# Reshaping an antibody interface on a DUF3630 family protein

The surface this antibody Fv covers on its target, a DUF3630 family protein, has two main parts. One is a helix bearing aromatic, polar and charged side chains, contacted by loops from both antibody chains. The other is a strand and adjoining loop whose backbone pairs with CDR-H3. Every structure and binding outcome here is computed, not measured.

Target sequence: MHFGLERYQLAPCSVVLSLSEFDFDRFPQWGEVLLAQLPATLIEAQLDGDLHSWLIDFEDCRLLLKAEHYSEAVWLEPIDPVQSQAVMDYLAQLFERGFHLVV

Starting antibody: VH: EVQLVESGGGLVKPGGSLRLSCAASGFTSSVSLDHWVRQAPGKGLEWVSSINSFDGSTYYADSVKGRFTISRDNSGNSLFLQMNSLRVEDTAVYYCAREGKIEDGNEVYYAIKNWGQGTLVTVSS VL: QSVLTQTPSASGTPGQRVTISCSGSRSHDGLRFIYWFQQFPGAAPQLLIYRNDKRPSGVPARFSGSKSDTSASLAISGLRSEDEAHYYCAAWDSSLNALVFGGGTKVTVL

Modelled complex:
Amino acid sequence: MHFGLERYQLAPCSVVLSLSEFDFDRFPQWGEVLLAQLPATLIEAQLDGDLHSWLIDFEDCRLLLKAEHYSEAVWLEPIDPVQSQAVMDYLAQLFERGFHLVV
Amino acid sequence: EVQLVESGGGLVKPGGSLRLSCAASGFTSSVSLDHWVRQAPGKGLEWVSSINSFDGSTYYADSVKGRFTISRDNSGNSLFLQMNSLRVEDTAVYYCAREGKIEDGNEVYYAIKNWGQGTLVTVSS
Amino acid sequence: QSVLTQTPSASGTPGQRVTISCSGSRSHDGLRFIYWFQQFPGAAPQLLIYRNDKRPSGVPARFSGSKSDTSASLAISGLRSEDEAHYYCAAWDSSLNALVFGGGTKVTVL
Repeated sequence: MHFGLERYQLAPCSVVLSLSEFDFDRFPQWGEVLLAQLPATLIEAQLDGDLHSWLIDFEDCRLLLKAEHYSEAVWLEPIDPVQSQAVMDYLAQLFERGFHLVV
Repeated sequence: EVQLVESGGGLVKPGGSLRLSCAASGFTSSVSLDHWVRQAPGKGLEWVSSINSFDGSTYYADSVKGRFTISRDNSGNSLFLQMNSLRVEDTAVYYCAREGKIEDGNEVYYAIKNWGQGTLVTVSS
Repeated sequence: QSVLTQTPSASGTPGQRVTISCSGSRSHDGLRFIYWFQQFPGAAPQLLIYRNDKRPSGVPARFSGSKSDTSASLAISGLRSEDEAHYYCAAWDSSLNALVFGGGTKVTVL
């Protein structure tokens, strides 16, 4: 499974990912592998109908990793965009260069 | 406006060492991936090494791995290349190149937009 | 070895359109973002195109980039004598963790 950068937005601040394959129902499996490889810590996971929302801690920044069923979208957004700017910049560049999940 | 200036090139014998520096002027607060790229006389561009300023990860071309060490000064925007066990085939102009942020409307991109003018390294008996 | 192969030379007369190709493999990383750099004799490379088809500020609109699945192209429309230079494609290869350059294309204005 390969991640790329679809786009990095300023407002609302988000890093939108491209995936080689999207499977909403398997998000918990590949999401966990993604967190292990960053690395990041899972704080809280929620599923509200067609939206996964994982609160994570990456480099002392709180982010939401989200996946939406119908749009097939996956993205990261910061809880505090100002304090998380360097982390978001890093993640955008990491995924733009291409990020390979080892499953 | 970011300007990059390389220094430390010169003439050295095979087996010798040199330390290249790249000083950045102008302010940048963004995370960057910094590169050393070389060009042998009359030849194309060849990637040498990269460093990520955020996590400190380093990357090397196979031809220099174990002989060259890239490093960065976290406080001063300086990039270094320690070159040991130099060989004749290391003869080249060495450029530093820096990734920079480009804002285009509501979107952000990163690109290798800044290059120094280069410093010549000659390895010869 | 580099997976980016460029046409070695191209030429045209002033006002013509010149196209340079850059081809690579998709088998190990899927979609790649291509740079194009322009290098005049005795000078450092300069960014011309990033992310396949984007021009940084200050690059004339007569330079354009495009990409298909396995190749990328740089087109120079309205060729001028000052466009005589070497042009390099480049990409970051995530499987090698390396910046890869094409061999370069010399553009000659006749």

Numbering runs sequentially along each chain and follows no antibody convention. Each mutant is built on and compared with the parent sequence, meaning the best design so far.

## 1. Light-chain p.Trp92Ala

Light-chain Trp92, in CDR-L3, rests against target Arg97. Replacing it with alanine makes no clear difference to predicted complex formation, so the parent stays.

Ala92 has no lasting target contact, while light-chain Tyr35 gains a hydrogen bond to target Glu96. The ring may contribute little, or the new bond may compensate.

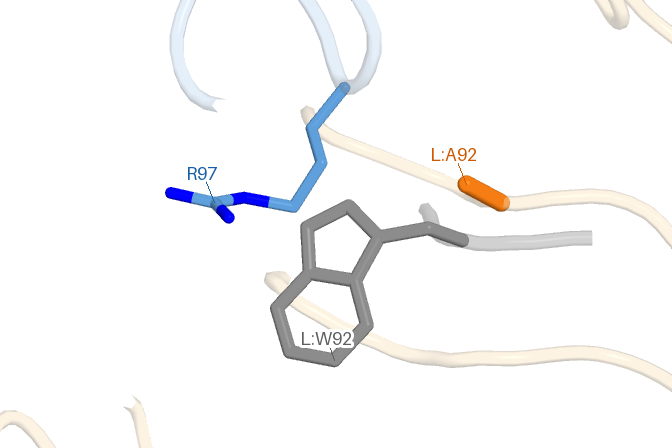
Light-chain p.Trp92Ala beside target Arg97, with the old side chain gray, the new one orange and the target blue. Throughout, dashed lines are the polar contacts of just the one model drawn; some don't hold up in repeat predictions, and the text doesn't count them.

## 2. Heavy-chain p.Asn52Asp

Heavy-chain Asn52, in CDR-H2, lies against target Tyr90. The computed verdict on p.Asn52Asp is better binding, and this mutant becomes the parent.

Asp52 keeps that contact and forms a salt bridge with target Arg97. Adding a complementary charge without extra bulk may help in this setting, although light-chain Arg32 also gains a hydrogen bond to target Ser18.

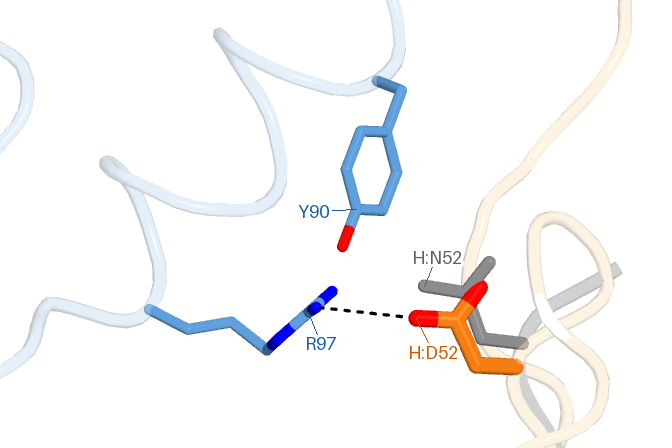
Heavy-chain p.Asn52Asp with target Tyr90 and Arg97.

## 3. Heavy-chain p.Phe54Ile

Heavy-chain Phe54, in CDR-H2, touches target Glu59 and Tyr90. Compared with the parent sequence, the isoleucine mutant shows a loss of predicted affinity and is dropped.

Ile54 reaches only Tyr90. A smaller, branched side chain probably cannot cover the patch as the flat ring does.

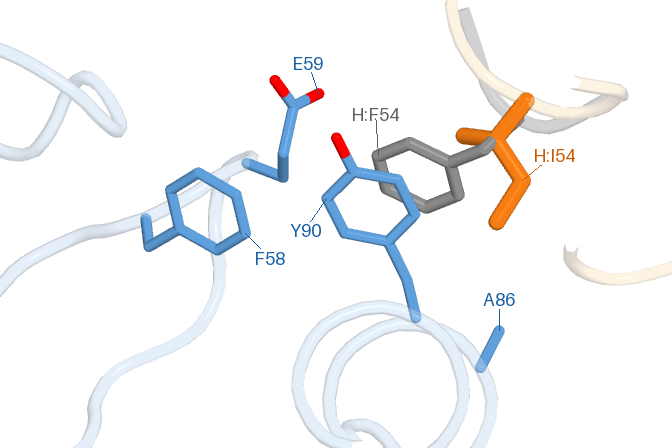
Heavy-chain p.Phe54Ile with target Phe58, Glu59, Ala86 and Tyr90.

## 4. Heavy-chain p.Asn106Val

Heavy-chain Asn106, in CDR-H3, pairs backbone to backbone with target Leu10, and both touches target Ala11 and hydrogen-bonds to its backbone. The valine mutant looks like a worse binder in the predictions, so Asn106 stays.

Val106 preserves the backbone pairing and meets target Gln9, but loses both Ala11 contacts. The likely cost is that valine's side chain cannot form hydrogen bonds.

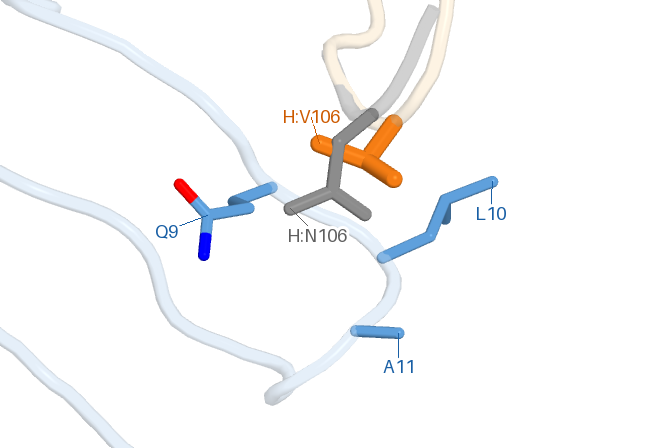
Heavy-chain p.Asn106Val with target Gln9, Leu10 and Ala11.

## 5. Heavy-chain p.Tyr110Phe

Heavy-chain Tyr110, in CDR-H3, sits among target Tyr8, Asp89 and Gln93, hydrogen-bonding to Asp89. Set against the parent, the phenylalanine mutant has superior predicted binding and replaces it.

Phe110 keeps all three neighbors without the hydrogen bond. Heavy-chain Val31 gains contact with target Asp89, and heavy-chain Glu103 with target Leu10. Perhaps the hydroxyl's bond does not repay the cost of removing it from water.

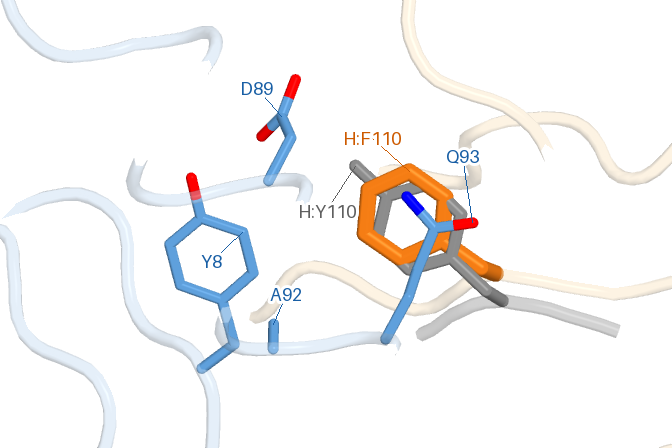
Heavy-chain p.Tyr110Phe with target Tyr8, Asp89, Ala92 and Gln93.

## 6. Light-chain p.Ser95Arg

Light-chain Ser95, in CDR-L3, has no consistent target contact. As modelled, the arginine mutant seems to bind about as strongly as the parent, which is retained.

Arg95 finds no partner either, which probably explains the tie. Light-chain Arg51 loses its hydrogen bond to the backbone of target Glu6 at no evident cost.

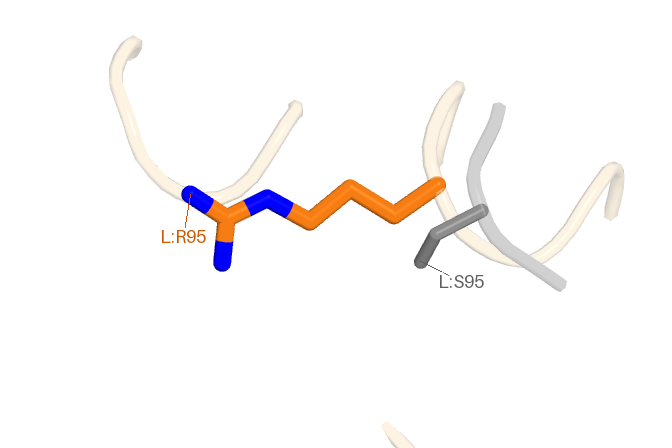
Light-chain p.Ser95Arg, with no target residue near enough to draw.

## 7. Heavy-chain p.Asp55Leu

Heavy-chain Asp55, in CDR-H2, touches target Tyr90 and hydrogen-bonds to it. Leucine here has no clear consequence for predicted complex formation and is not adopted.

Leu55 lies against target Glu59 and Tyr90, and heavy-chain Phe54 reaches target Ala86. Added packing may offset the lost polar contacts, which include the Tyr90 hydrogen bond and the salt bridge from heavy-chain Asp52.

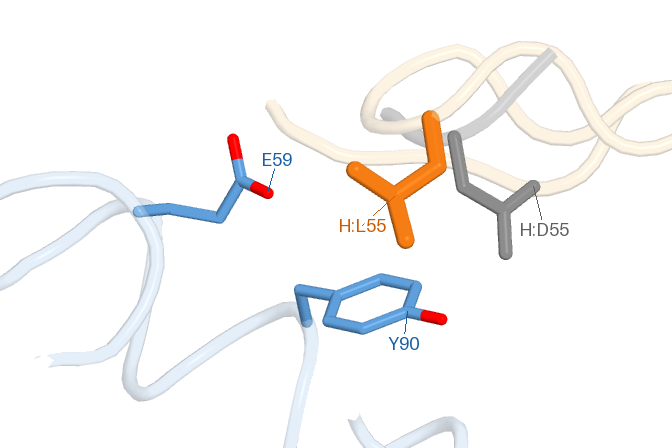
Heavy-chain p.Asp55Leu with target Glu59 and Tyr90.

## 8. Heavy-chain p.Phe54Asn

In the current parent, heavy-chain Phe54 spans target Glu59, Val87 and Tyr90. The prediction for p.Phe54Asn is worse binding, so phenylalanine remains.

Asn54 retains only Tyr90, and neighboring heavy-chain Asp55 lets go of that residue. Smaller replacements, one nonpolar and one polar, both fall short, suggesting that the ring's size and shape matter.

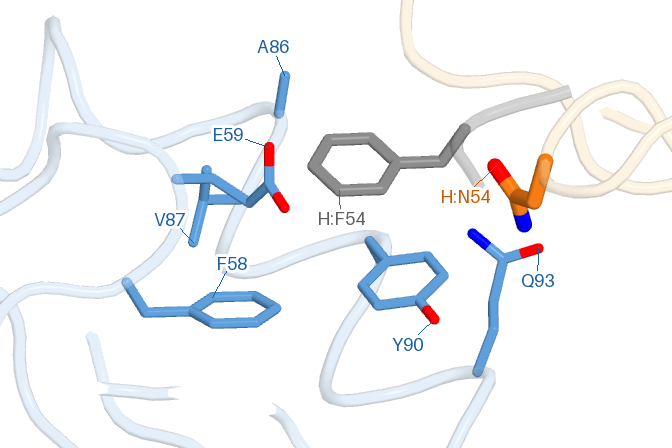
Heavy-chain p.Phe54Asn with target residues including Glu59, Val87 and Tyr90.

## 9. Heavy-chain p.Asp52Asn

This substitution restores the original residue where heavy-chain Asp52 touches target Tyr90 and pairs with target Arg97. Relative to the parent, the mutant shows essentially no change in predicted affinity, and Asp52 stays.

Asn52 keeps Tyr90 but lacks the salt bridge. Among other shifts, heavy-chain Ser32 replaces heavy-chain Val31 in hydrogen-bonding to target Gln93. The charge's earlier advantage apparently depends on the surrounding sequence.

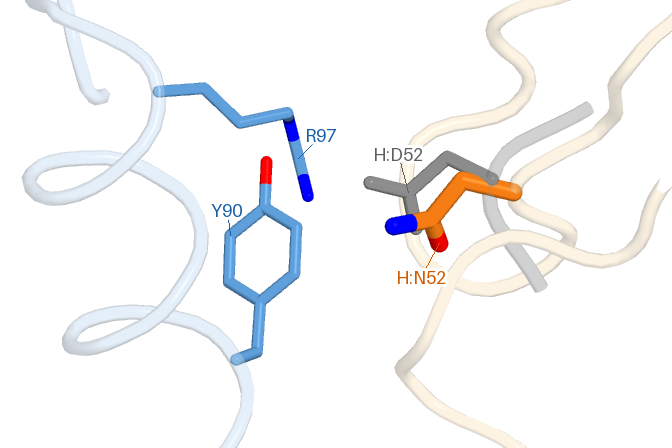
Heavy-chain p.Asp52Asn with target Tyr90 and Arg97.

## 10. Heavy-chain p.Leu33Lys + heavy-chain p.Phe54Trp + light-chain p.Arg32Pro

Heavy-chain Leu33, in CDR-H1, touches target Arg97, and heavy-chain Phe54 covers target Glu59, Val87 and Tyr90. Light-chain Arg32, in CDR-L1, hydrogen-bonds to target Ser18. The modelled triple mutant looks like a worse binder than the parent and is discarded.

Lys33 puts a positive charge beside Arg97, and Pro32 loses the Ser18 bond. Trp54 adds target Ala86 to the ring's contacts, but heavy-chain Asp55 loses Tyr90. Charge repulsion is a plausible cause, though no single substitution can be blamed.

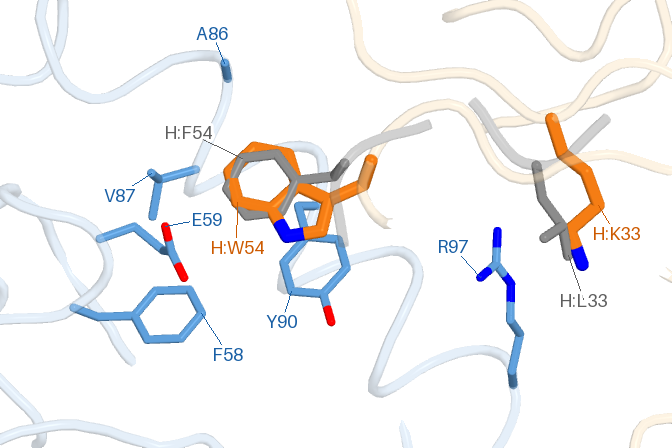
Heavy-chain p.Leu33Lys + p.Phe54Trp with target residues including Glu59, Ala86, Tyr90 and Arg97.

## 11. Heavy-chain p.Asp52Tyr

Tyrosine replaces heavy-chain Asp52, the partner of target Tyr90 and Arg97. When mutant and parent are compared, their predicted binding is indistinguishable, so the parent stands.

Tyr52 touches target Tyr90 and Gln93 and hydrogen-bonds to the latter, while light-chain Arg32 bonds to the backbone of target Glu96. These gains may balance losing the salt bridge and the target contacts of heavy-chain Leu33 and Asp55.

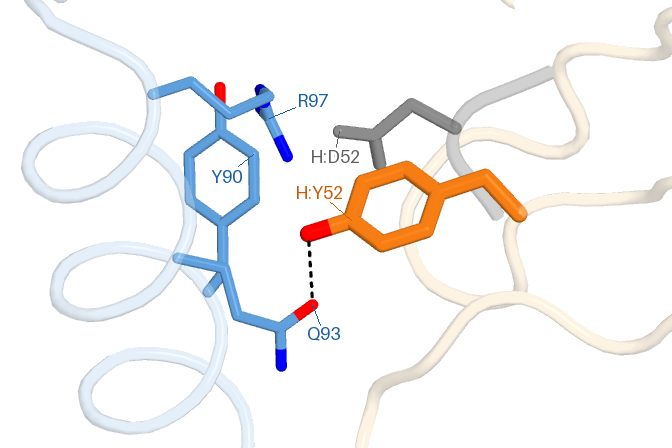
Heavy-chain p.Asp52Tyr with target Tyr90, Gln93 and Arg97.

## 12. Heavy-chain p.Glu99Gln + heavy-chain p.Glu103Ile + light-chain p.Leu31Ile

In CDR-H3, heavy-chain Glu99 grazes target Gln93 and heavy-chain Glu103 rests on target Leu10. Light-chain Leu31, in CDR-L1, has no regular target contact. The mutant seems, by prediction, to bind more strongly than the parent, and all three substitutions are carried forward.

Gln99 hydrogen-bonds to Gln93, which loses its bond to the backbone of heavy-chain Val31. Ile103 only brushes Leu10, and Ile31 remains unengaged. The new bond or the removal of two negative charges facing an acidic target may help, but their effects cannot be separated.

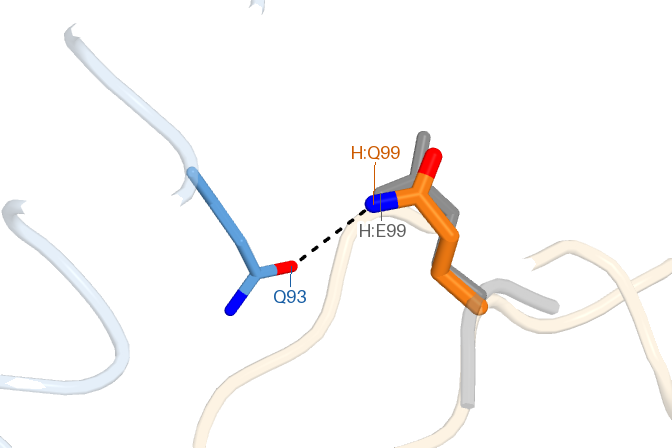
Heavy-chain p.Glu99Gln with target Gln93.

## 13. Heavy-chain p.Asp104Glu

Heavy-chain Asp104, in CDR-H3, has no stable partner on the target. Lengthening it to glutamate leaves predicted complex formation about the same, and the parent is kept.

Glu104 is equally unengaged, so the target probably encounters little change.

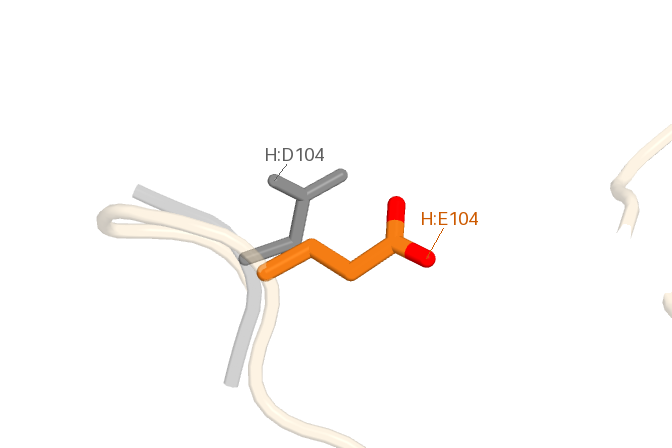
Heavy-chain p.Asp104Glu, with no target residue close enough to show.

## 14. Light-chain p.Phe33Ala

Light-chain Phe33, in CDR-L1, leans on target Glu96. The computed call on p.Phe33Ala is a tie, leaving the parent in place.

Ala33 scarcely reaches Glu96, suggesting that this ring's contact contributes little.

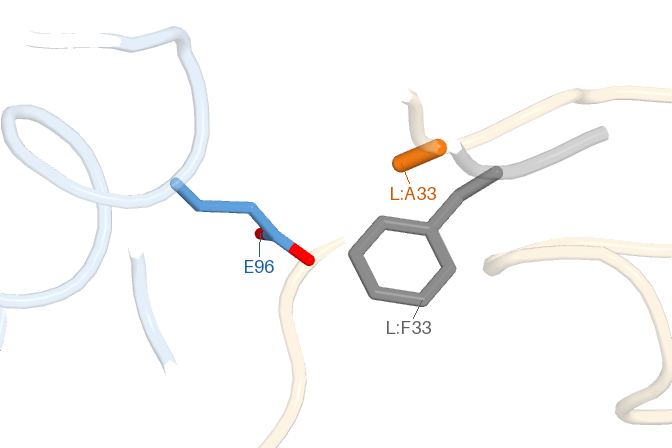
Light-chain p.Phe33Ala with target Glu96.

## 15. Heavy-chain p.Asp52Trp

Tryptophan replaces heavy-chain Asp52 beside target Tyr90 and Arg97. Compared with the parent, this mutant shows a loss of predicted affinity and is set aside.

Trp52 touches target Tyr90 and Gln93. Like tyrosine, it sacrifices the salt bridge and the contacts of heavy-chain Leu33 and Asp55, but it gains no hydrogen bond in return, which may explain the difference.

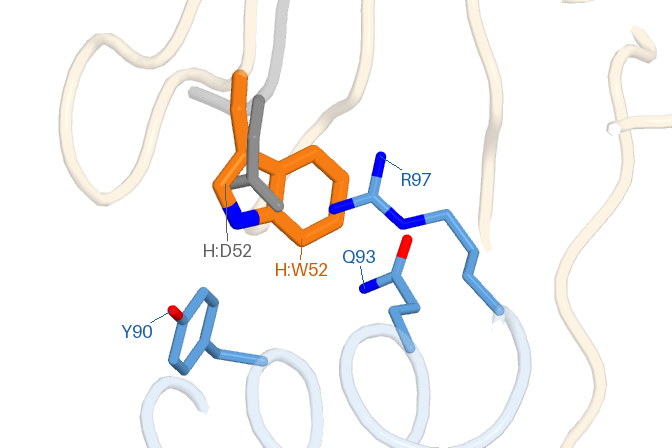
Heavy-chain p.Asp52Trp with target Tyr90, Gln93 and Arg97.

## The resulting antibody

The best design is mutant 12, predicted to bind far better than the starting antibody and with a confidently modelled interface. It carries heavy-chain p.Asn52Asp + p.Glu99Gln + p.Glu103Ile + p.Tyr110Phe and light-chain p.Leu31Ile.

Final antibody: VH: EVQLVESGGGLVKPGGSLRLSCAASGFTSSVSLDHWVRQAPGKGLEWVSSIDSFDGSTYYADSVKGRFTISRDNSGNSLFLQMNSLRVEDTAVYYCARQGKIIDGNEVYFAIKNWGQGTLVTVSS VL: QSVLTQTPSASGTPGQRVTISCSGSRSHDGIRFIYWFQQFPGAAPQLLIYRNDKRPSGVPARFSGSKSDTSASLAISGLRSEDEAHYYCAAWDSSLNALVFGGGTKVTVL

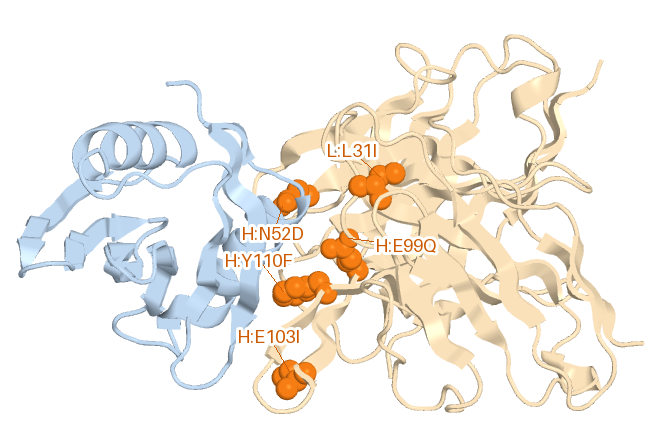
The whole final complex, with the target pale blue, the antibody pale orange and side chains that differ from the start as orange spheres.

## What this target wants from a binder

The predictions favor an interface carried mainly by the heavy chain. They prefer phenylalanine at heavy-chain position 54, across target Glu59, Val87 and Tyr90, and at heavy-chain position 110, against target Tyr8, Asp89 and Gln93. Heavy-chain Asn106 and Val108 pair with the target backbone, and the former appears to need its hydrogen-bonding side chain.

Heavy-chain Asp52 suits target Arg97, although asparagine and tyrosine match it in a later parent. Heavy-chain Gln99, facing target Gln93, is supported only together with its two companion substitutions. Light-chain Phe33 and Trp92 can each shrink to alanine without clear predicted cost, and single substitutions at positions that do not contact the target bring no gain.

On the heavy chain, the predictions argue against shrinking Phe54 and against valine at 106 or tryptophan at 52. More tentatively, they disfavor a positive charge at heavy-chain position 33, next to target Arg97.